Scientist: The target is SufR, a bacterial regulator of iron-sulfur cluster biosynthesis: MTSLQHPSTKEDILRYLLKQGEATAQVLADQLGVSSQAIRRHLKDLELDGLIEHRAIQEGMGRPNYVYQLSRKGRDHFPDQYDEFALSLLDTLAETVGQEQVGTILRKQWTRKAKDYRQQVGSGSLEERVSRLVELRKNEGYMAEWHRLEPEDQPGASPRFVIAEYNCAISHIAESFPTVCGHELEMFEVALPDCSVTRTHWLANGEHRCGYMIEPKQ

The starting minibinder is: MSEEEKKQMEQDEAVVEADRLLKEKGETPELKKKFYAIMFKLYKNKKKYSKEEMIQMFKEALNQ

This is the structural model for those sequences.
Amino acid sequence: MTSLQHPSTKEDILRYLLKQGEATAQVLADQLGVSSQAIRRHLKDLELDGLIEHRAIQEGMGRPNYVYQLSRKGRDHFPDQYDEFALSLLDTLAETVGQEQVGTILRKQWTRKAKDYRQQVGSGSLEERVSRLVELRKNEGYMAEWHRLEPEDQPGASPRFVIAEYNCAISHIAESFPTVCGHELEMFEVALPDCSVTRTHWLANGEHRCGYMIEPKQ
Amino acid sequence: MSEEEKKQMEQDEAVVEADRLLKEKGETPELKKKFYAIMFKLYKNKKKYSKEEMIQMFKEALNQ
């Protein structure tokens, strides 16, 4: 009989690594509220399953510390089971009809999504609408969260909000279809029509991250 | 390498350092808010700041 690990702890480790890019065993123990011994056992099991990998870092004069990150297989643990098919289909379409027409198709797809989101987000305060939008993203499998930011130092400044996505759609195929990131931005703009939305993208240990700053127009 | 690409690379490097500090400090909602505020300030004005200035802005915000 295979010894069962506590699935929620192993899953929490994988989610943390997806969100944060990498972590030491101590950081994981602290953040997940689990003993260092239990974390190290789970990390060993996840590494044996090929879901994570480690590298040594030298922090001054002591012995090296280990940092863990998702392997390729570990990133695939968070299914979009049809990503490879969808990417292959987009490539085939581009070879068949050209990239401009694929861009038109993608814009149409995102426009439909944006209208659906706007209807489901509904009315209410901006905070309520942002929260509901993030829940819709989570229901579609995105690792998304939102934050309320302090208003800028200006008279009459309104609160600003951020939506962060840790499994951003920036991928190998997005380099061939750069408008993909623009369509997601447009989706948020349509869903929140009284707001300006600013997108940024960064890398954290090779993992793409997206942030959307949401500000009331005016 | 274009000037735009060079500045983006410098920002990415500054963000790596800031992300490491954020993880070290415990990634509280308050620290995340400060991280994102600096991120968007840099995104809007990245040609204005050197890499060292970007790193310092993150450090000042996250080490409160």
């Amino acid at each position: 009989m295979t010894s069962l690990q506590h699935p929620s702890t192993k899953e929490d480790i994988l989610r943390y690594l997806l969100k944060q890019g990498e972590a030491t065993a101590q950081v994981l123990a602290d953040q997940l509220g689990v003993s260092s011994q239990a974390i190290r056992r789970h990390l060993k099991d996840l590494e044996l399953d090929g879901l994570i990998e480690h590298r040594a870092i030298q922090e001054g004069m002591g012995r090296p510390n280990y940092v863990y990150q998702l392997s390729r297989k570990g990133r695939d643990h968070f299914p979009d089971q049809y990503d490879e098919f969808a990417l292959s289909l987009l490539d085939t379409l581009a070879e068949t009809v050209g990239q401009e027409q694929v861009g038109t198709i993608l814009r149409k797809q995102w426009t439909r999504k944006a209208k659906d989101y706007r209807q489901q987000v509904g009315s209410g305060s901006l905070e309520e609408r942002v929260s509901r939008l993030v829940e819709l993203r989570k229901n579609e499998g995105y690792m998304a969260e939102w934050h309320r930011l302090e208003p800028e130092d200006q008279p009459g400044a309104s609160p600003r909000f951020v939506i962060a996505e840790y499994n951003c759609a920036i991928s190998h195929i997005a380099e061939s279809f750069p408008t993909v990131c623009g369509h997601e931005l447009e989706m948020f703009e349509v869903a929140l029509p009284d707001c300006s939305v600013t997108r940024t993208h960064w890398l954290a240990n090779g993992e793409h991250r997206c942030g959307y700053m949401i500000e009331p127009k005016q | 390498m274009s000037e735009e690409e060079k500045k983006q690379m410098e920002q990415d490097e500054a963000v790596v350092e800031a992300d490491r500090l954020l993880k070290e400090k415990g990634e509280t909602p308050e620290l995340k808010k400060k991280f994102y505020a600096i991120m968007f300030k840099l995104y809007k004005n990245k040609k204005k700041y050197s890499k060292e200035e970007m790193i310092q802005m993150f450090k000042e915000a996250l080490n409160q």

Colleague: Every structure and every effect on binding here is computed by a model, not measured.

Scientist: What happens on changing the binder's aspartate 19 to valine?

Colleague: Asp19, in the first helix, only grazes the target's Ala204. The candidate is a poorer predicted binder than the starting design. The model cannot place it reliably, and so faint a contact doesn't explain the loss.

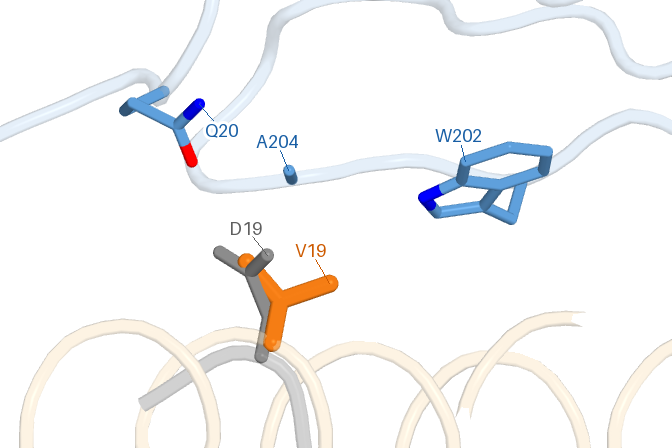
Aspartate 19 (gray) to valine (orange), overlaid on the earlier pose, with target Gln20, Trp202 and Ala204 in blue. These views use one predicted model apiece and draw its polar contacts as dashes; some don't hold up in repeat predictions, and the text doesn't count them.

Scientist: And phenylalanine 40 to tryptophan, with tyrosine 43 to arginine?

Colleague: Both sit in the binder's second helix. Phe40 rests against target Val162, Thr198, Thr200, Gly211, Tyr212 and Met213. Tyr43 lies on the same threonines and hydrogen-bonds to the backbone of target Arg199. Predicted binding is reduced, with no dependable pose. Extra bulk or charge may fit this largely uncharged patch poorly.

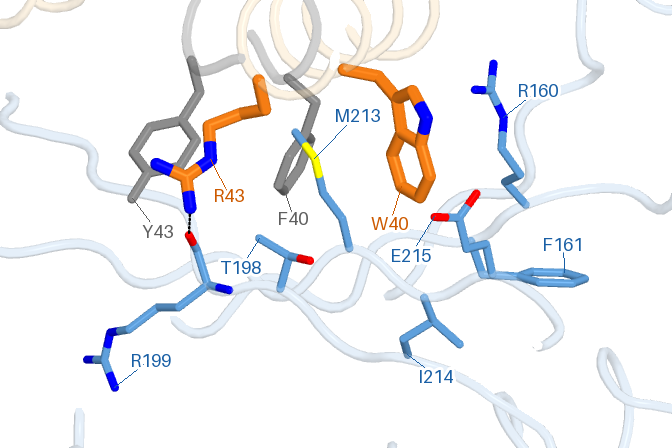
Phenylalanine 40 to tryptophan and tyrosine 43 to arginine, with target Arg160, Thr198 and Met213.

Scientist: What about phenylalanine 40 to lysine alone?

Colleague: That replaces the ring lying on target Val162 and Met213. The predicted effect is strongly negative, and the binder's placement becomes uncertain. A flexible, charged chain is probably a poor cover for these nonpolar side chains.

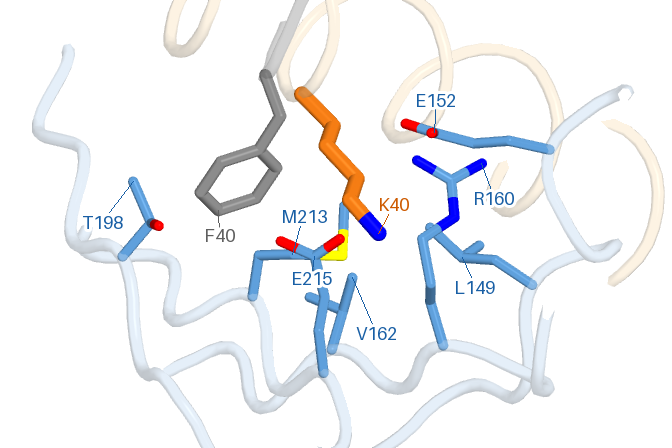
Phenylalanine 40 to lysine, overlaid on the earlier pose, with target Val162, Thr198 and Met213.

Scientist: Aspartate 19 to lysine, together with glutamate 27 to aspartate?

Colleague: Asp19 brushes target Ala204, while Glu27, in the binder's loop, touches and hydrogen-bonds to target Gln20. This candidate scores far below the starting design and has no clear pose. Either the reversed charge or the shorter loop side chain could be responsible.

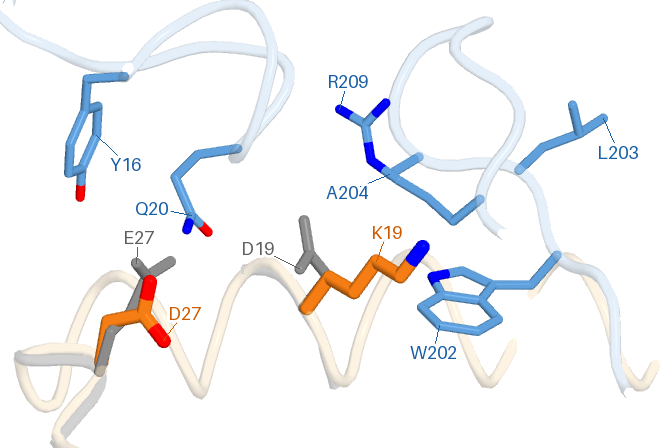
Aspartate 19 to lysine and glutamate 27 to aspartate, overlaid on the earlier pose, with target Gln20, Ala204 and Arg209.

Scientist: How does tyrosine 36 to arginine fare with phenylalanine 40 to glutamate?

Colleague: The binder's Tyr36 nestles among target His147, Val162, Ala164 and Trp202 and hydrogen-bonds to Tyr166. Its Phe40 covers the adjoining patch. By the model, the candidate is much less likely to bind, and no reliable arrangement emerges. Burying charges in place of both rings is probably costly.

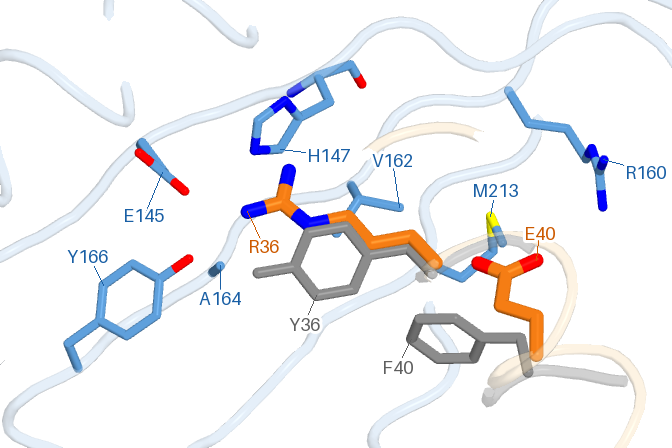
Tyrosine 36 to arginine and phenylalanine 40 to glutamate, overlaid on the earlier pose, with target His147, Val162 and Tyr166.

Scientist: And phenylalanine 35 to tyrosine, with phenylalanine 40 to alanine?

Colleague: The binder's Phe35 leans on target Trp202, and its Phe40 on the Val162 patch. The candidate scores below the starting design, without a trustworthy pose. Alanine may leave a gap, though the added hydroxyl at 35 could also matter.

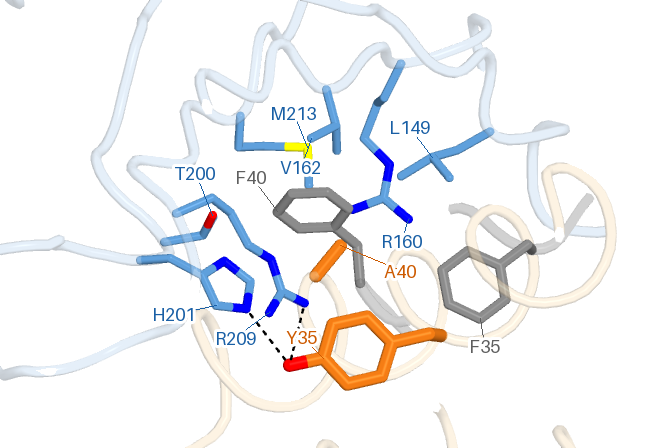
Phenylalanine 35 to tyrosine and phenylalanine 40 to alanine, with target Val162, Thr200 and Met213.

Scientist: What does phenylalanine 35 to asparagine do?

Colleague: It removes the ring that meets target Trp202. Predicted binding is sharply reduced, and the model cannot settle on a placement. A small polar amide probably cannot replace aromatic packing against tryptophan.

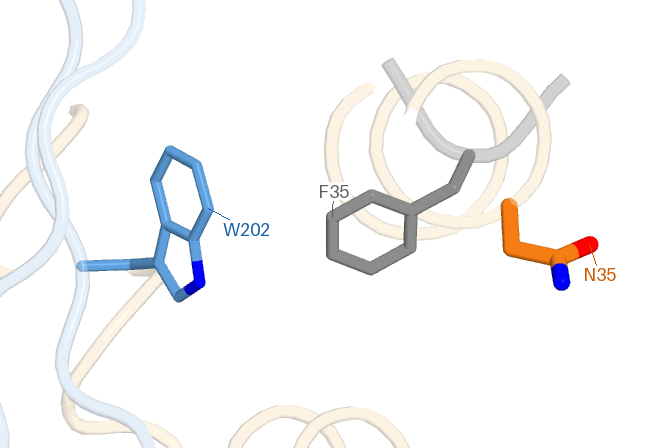
Phenylalanine 35 to asparagine, overlaid on the earlier pose, with target Trp202.

Scientist: Aspartate 19 to glutamate, plus phenylalanine 40 to glutamine?

Colleague: Asp19 just reaches target Ala204, whereas Phe40 lies across the target's strands. This is a much poorer predicted binder, with no clear docking position. Losing the ring is the likelier cause, given the lysine result at 40, but the mutations aren't separated.

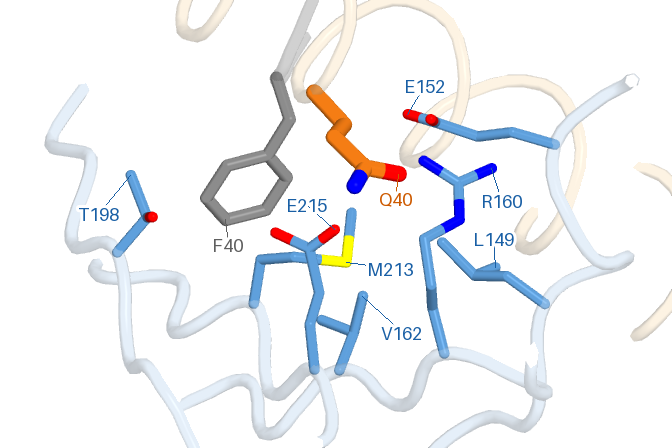
Phenylalanine 40 to glutamine, overlaid on the earlier pose, with target Val162, Thr198 and Met213.

Scientist: What about lysine 23 to arginine?

Colleague: Lys23, in the binder's first helix, lies against target Gln20 and hydrogen-bonds to its backbone. Predicted binding is improved, and this becomes the working design. Arg23 only skims target Ala204 and Asn205, but the binder's Asp19 gains a salt bridge to target Arg209, so the benefit may be indirect.

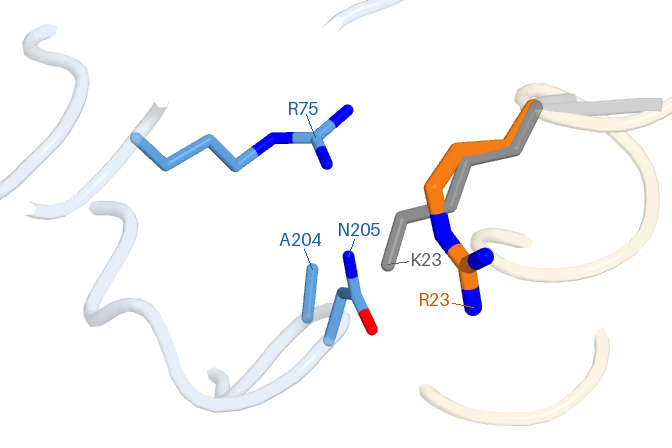
Lysine 23 to arginine, with the old binder overlaid on the new pose, beside target Ala204 and Asn205.

Scientist: From there, arginine 23 to tryptophan and tyrosine 43 to aspartate?

Colleague: Arg23 has those light contacts, and Tyr43 now rests on target Thr198. The candidate scores far below the working design and cannot be placed with confidence. Bulk at 23 or charge at 43 might disturb the fit.

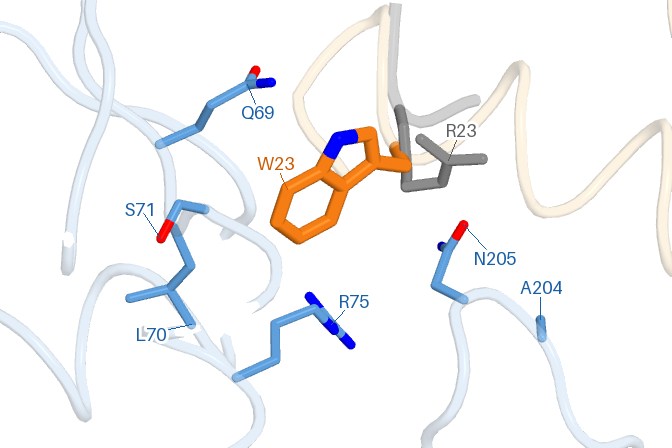
Arginine 23 to tryptophan, with target Arg75, Ala204 and Asn205.

Scientist: And arginine 23 to methionine, with phenylalanine 40 to histidine?

Colleague: Arg23 grazes target Ala204 and Asn205, and Phe40 still covers the patch around target Val162. The predicted effect is strongly negative, leaving the pose uncertain. Histidine keeps a ring but may be too polar, and losing the arginine could contribute.

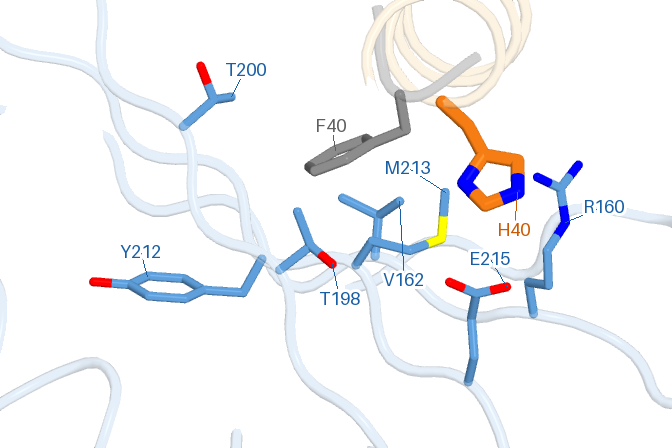
Phenylalanine 40 to histidine, overlaid on the earlier pose, with target Val162, Tyr212 and Met213.

Scientist: How about lysine 32 to glutamate and lysine 33 to glutamate?

Colleague: In the binder's second helix, Lys32 forms a salt bridge with target Glu145 and touches His147, while Lys33 lies against target Leu149. The model makes this candidate far less likely to bind and finds no firm pose. Turning attraction to Glu145 into repulsion is a plausible cause, though position 33 may share the blame.

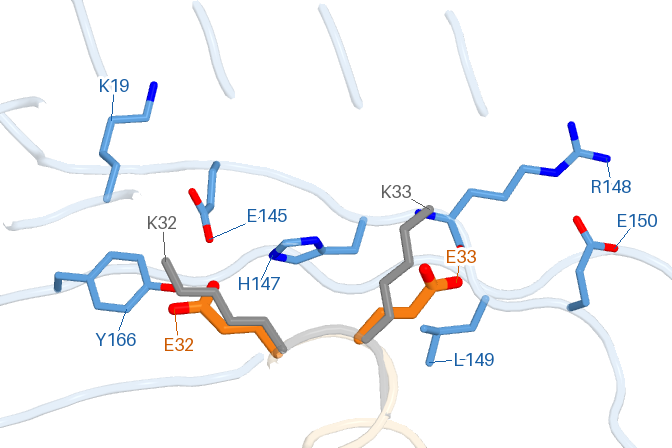
Lysine 32 to glutamate and lysine 33 to glutamate, overlaid on the earlier pose, with target Glu145, His147 and Leu149.

Scientist: Valine 16 to glutamate, with tyrosine 43 to asparagine?

Colleague: Val16, in the binder's first helix, hardly reaches target Leu203, and Tyr43 sits on target Thr198. The candidate is a better predicted binder, so both mutations are kept. Glu16 lies against target Trp202, and Asn43 hydrogen-bonds to Thr198. The binder's Met39 gains target Met213, while its Phe40 trades target Thr198, Thr200 and Gly211 for Leu149 and Arg160. A smaller residue at 43 may let the helix resettle, but neither mutation can take sole credit.

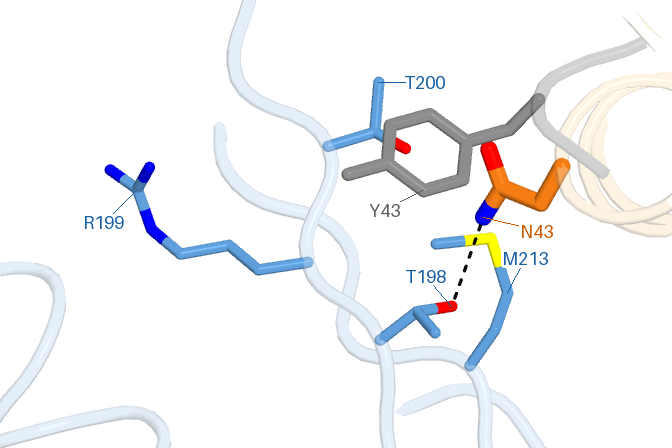
Tyrosine 43 to asparagine, with target Thr198, Arg199, Thr200 and Met213.

Scientist: What about aspartate 12 to valine and proline 29 to glutamate?

Colleague: Asp12, in the binder's first helix, brushes target Thr200 and His201. Pro29, in its second, has no lasting target contact. The predicted effect is positive, and both join the working design. Val12 meets target Trp202, and Glu29 hydrogen-bonds to target His147. The added nonpolar packing, the new bond or both could account for the gain.

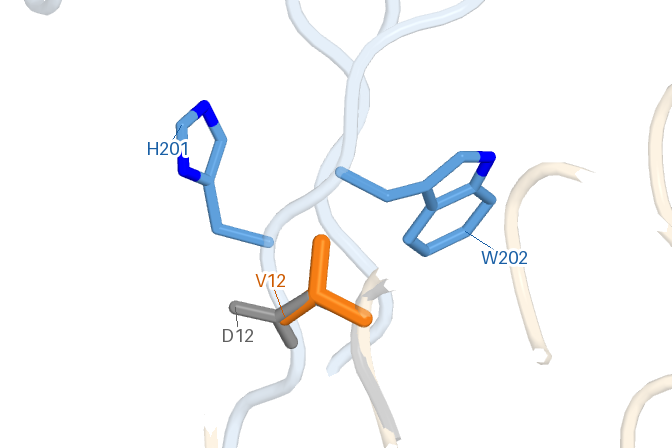
Aspartate 12 to valine, with the old binder overlaid on the new pose, beside target His201 and Trp202.

Scientist: And asparagine 43 to phenylalanine?

Colleague: In the working design, Asn43 hydrogen-bonds to target Thr198 and Thr200. Predicted binding is reduced. The new ring contacts target Thr198 and Met213, but that packing apparently doesn't repay the lost hydrogen bonds.

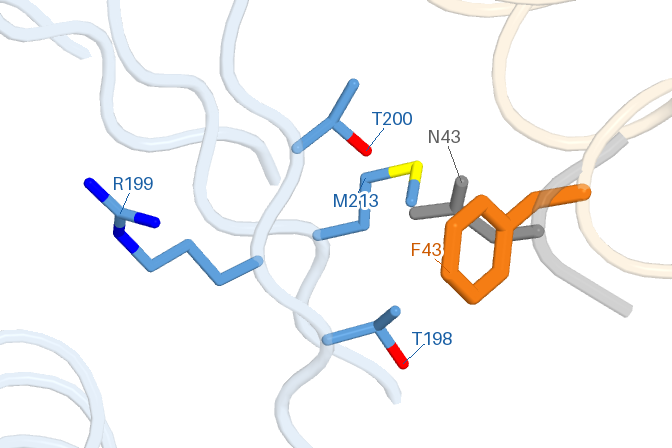
Asparagine 43 to phenylalanine, with target Thr198, Thr200 and Met213.

Scientist: What does glutamate 24 to proline do?

Colleague: Glu24 belongs to the binder's first helix and makes no consistent contact with the target. The candidate scores far below the working design. Pro24 grazes target Glu22, and the binder's Glu27 loses a salt bridge it had formed with target Arg209. Its Asn43 loses the bond to target Thr200 and touches Met213. Proline lacks the backbone hydrogen a helix uses, so it may distort the helix and the following loop.

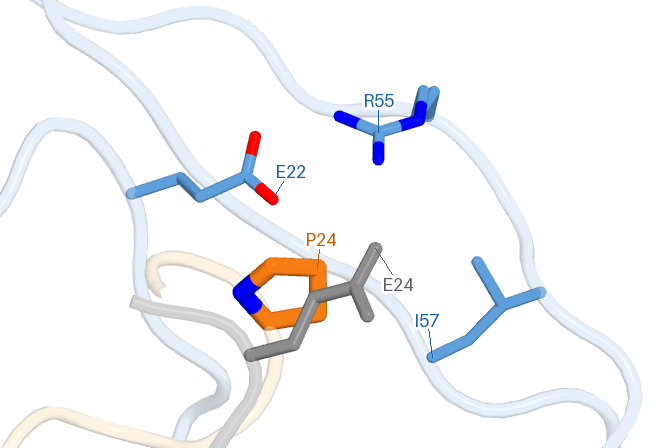
Glutamate 24 to proline, with target Glu22, Arg55 and Ile57.

Scientist: Valine 12 to aspartate, together with asparagine 43 to glutamine?

Colleague: Val12 rests on target Trp202, and Asn43 bonds to target Thr198 and Thr200. This is a poorer predicted binder. Asp12 only skims target His201, and Gln43 scarcely meets target Thr198, Arg199 and Thr200. The binder's Glu16 also loses its contact with Trp202 and a hydrogen bond to the backbone of target Leu203. Charge at 12 or a longer amide at 43 may loosen the fit.

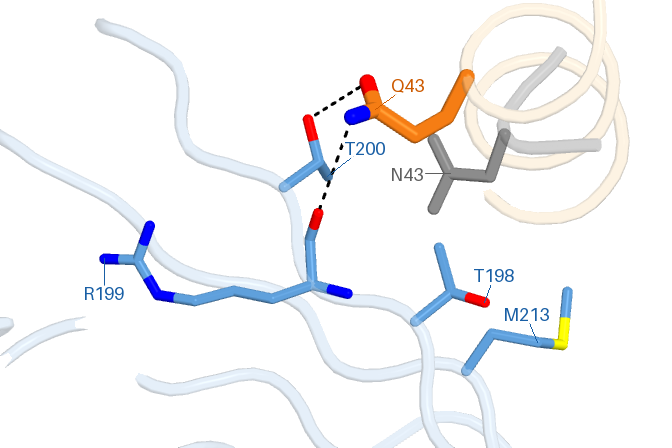
Asparagine 43 to glutamine, with target Thr198, Arg199 and Thr200.

Scientist: And phenylalanine 40 to arginine?

Colleague: Phe40 now sits among target Leu149, Arg160, Val162, Met213, Ile214 and Glu215. Predicted binding is greatly reduced, with no reliable pose. As with lysine, a charged side chain probably cannot stand in for the ring, even with Glu215 nearby.

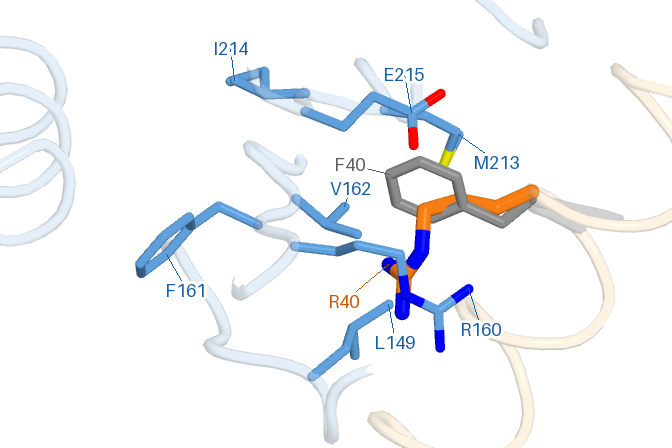
Phenylalanine 40 to arginine, overlaid on the earlier pose, with target Leu149, Arg160, Val162 and Glu215.

Scientist: Which design comes out best overall?

Colleague: The one carrying aspartate 12 to valine, valine 16 to glutamate, lysine 23 to arginine, proline 29 to glutamate and tyrosine 43 to asparagine. It is a far better predicted binder than the start, and the model is confident in its interface. Its sequence is: MSEEEKKQMEQVEAVEEADRLLREKGETEELKKKFYAIMFKLNKNKKKYSKEEMIQMFKEALNQ

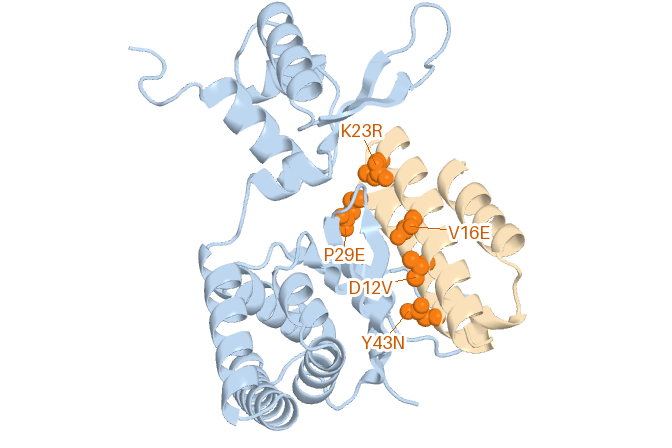
The final complex, with the target in pale blue, the binder in pale orange and the mutated side chains as orange spheres.

Scientist: So what does this target want from a binder?

Colleague: The predictions favor a nonpolar core laid across the target's strands. The binder's Phe40 covers the patch around target Val162 and Met213, supported by binder Tyr36 and Met39. Every candidate replacing Phe40 scores lower, although only lysine and arginine appear as single mutations. Target Trp202 is the other hub, surrounded by binder Val12, Val15, Glu16, Asp19, Phe35 and Met39, with a ring strongly favored over asparagine at 35.

Around that core, they favor matched polar partners. Binder Lys32 and Lys44 pair with target Glu145 and Glu215, and binder Asp19 and Glu27 with target Arg209. Hydrogen bonds join binder Glu29 to target His147, and binder Glu16 to the backbone of target Leu203. At 43, asparagine suits the target's threonines better than phenylalanine does. Arginine is favored over lysine at 23, though its own contacts don't explain why, and it ends up near the like-charged target Arg209.

They disfavor charge at 40, a small polar residue at 35, valine at 19, reversing the charges at 32 and 33 together, and proline at 24, where the helix seems to matter even without a steady target contact.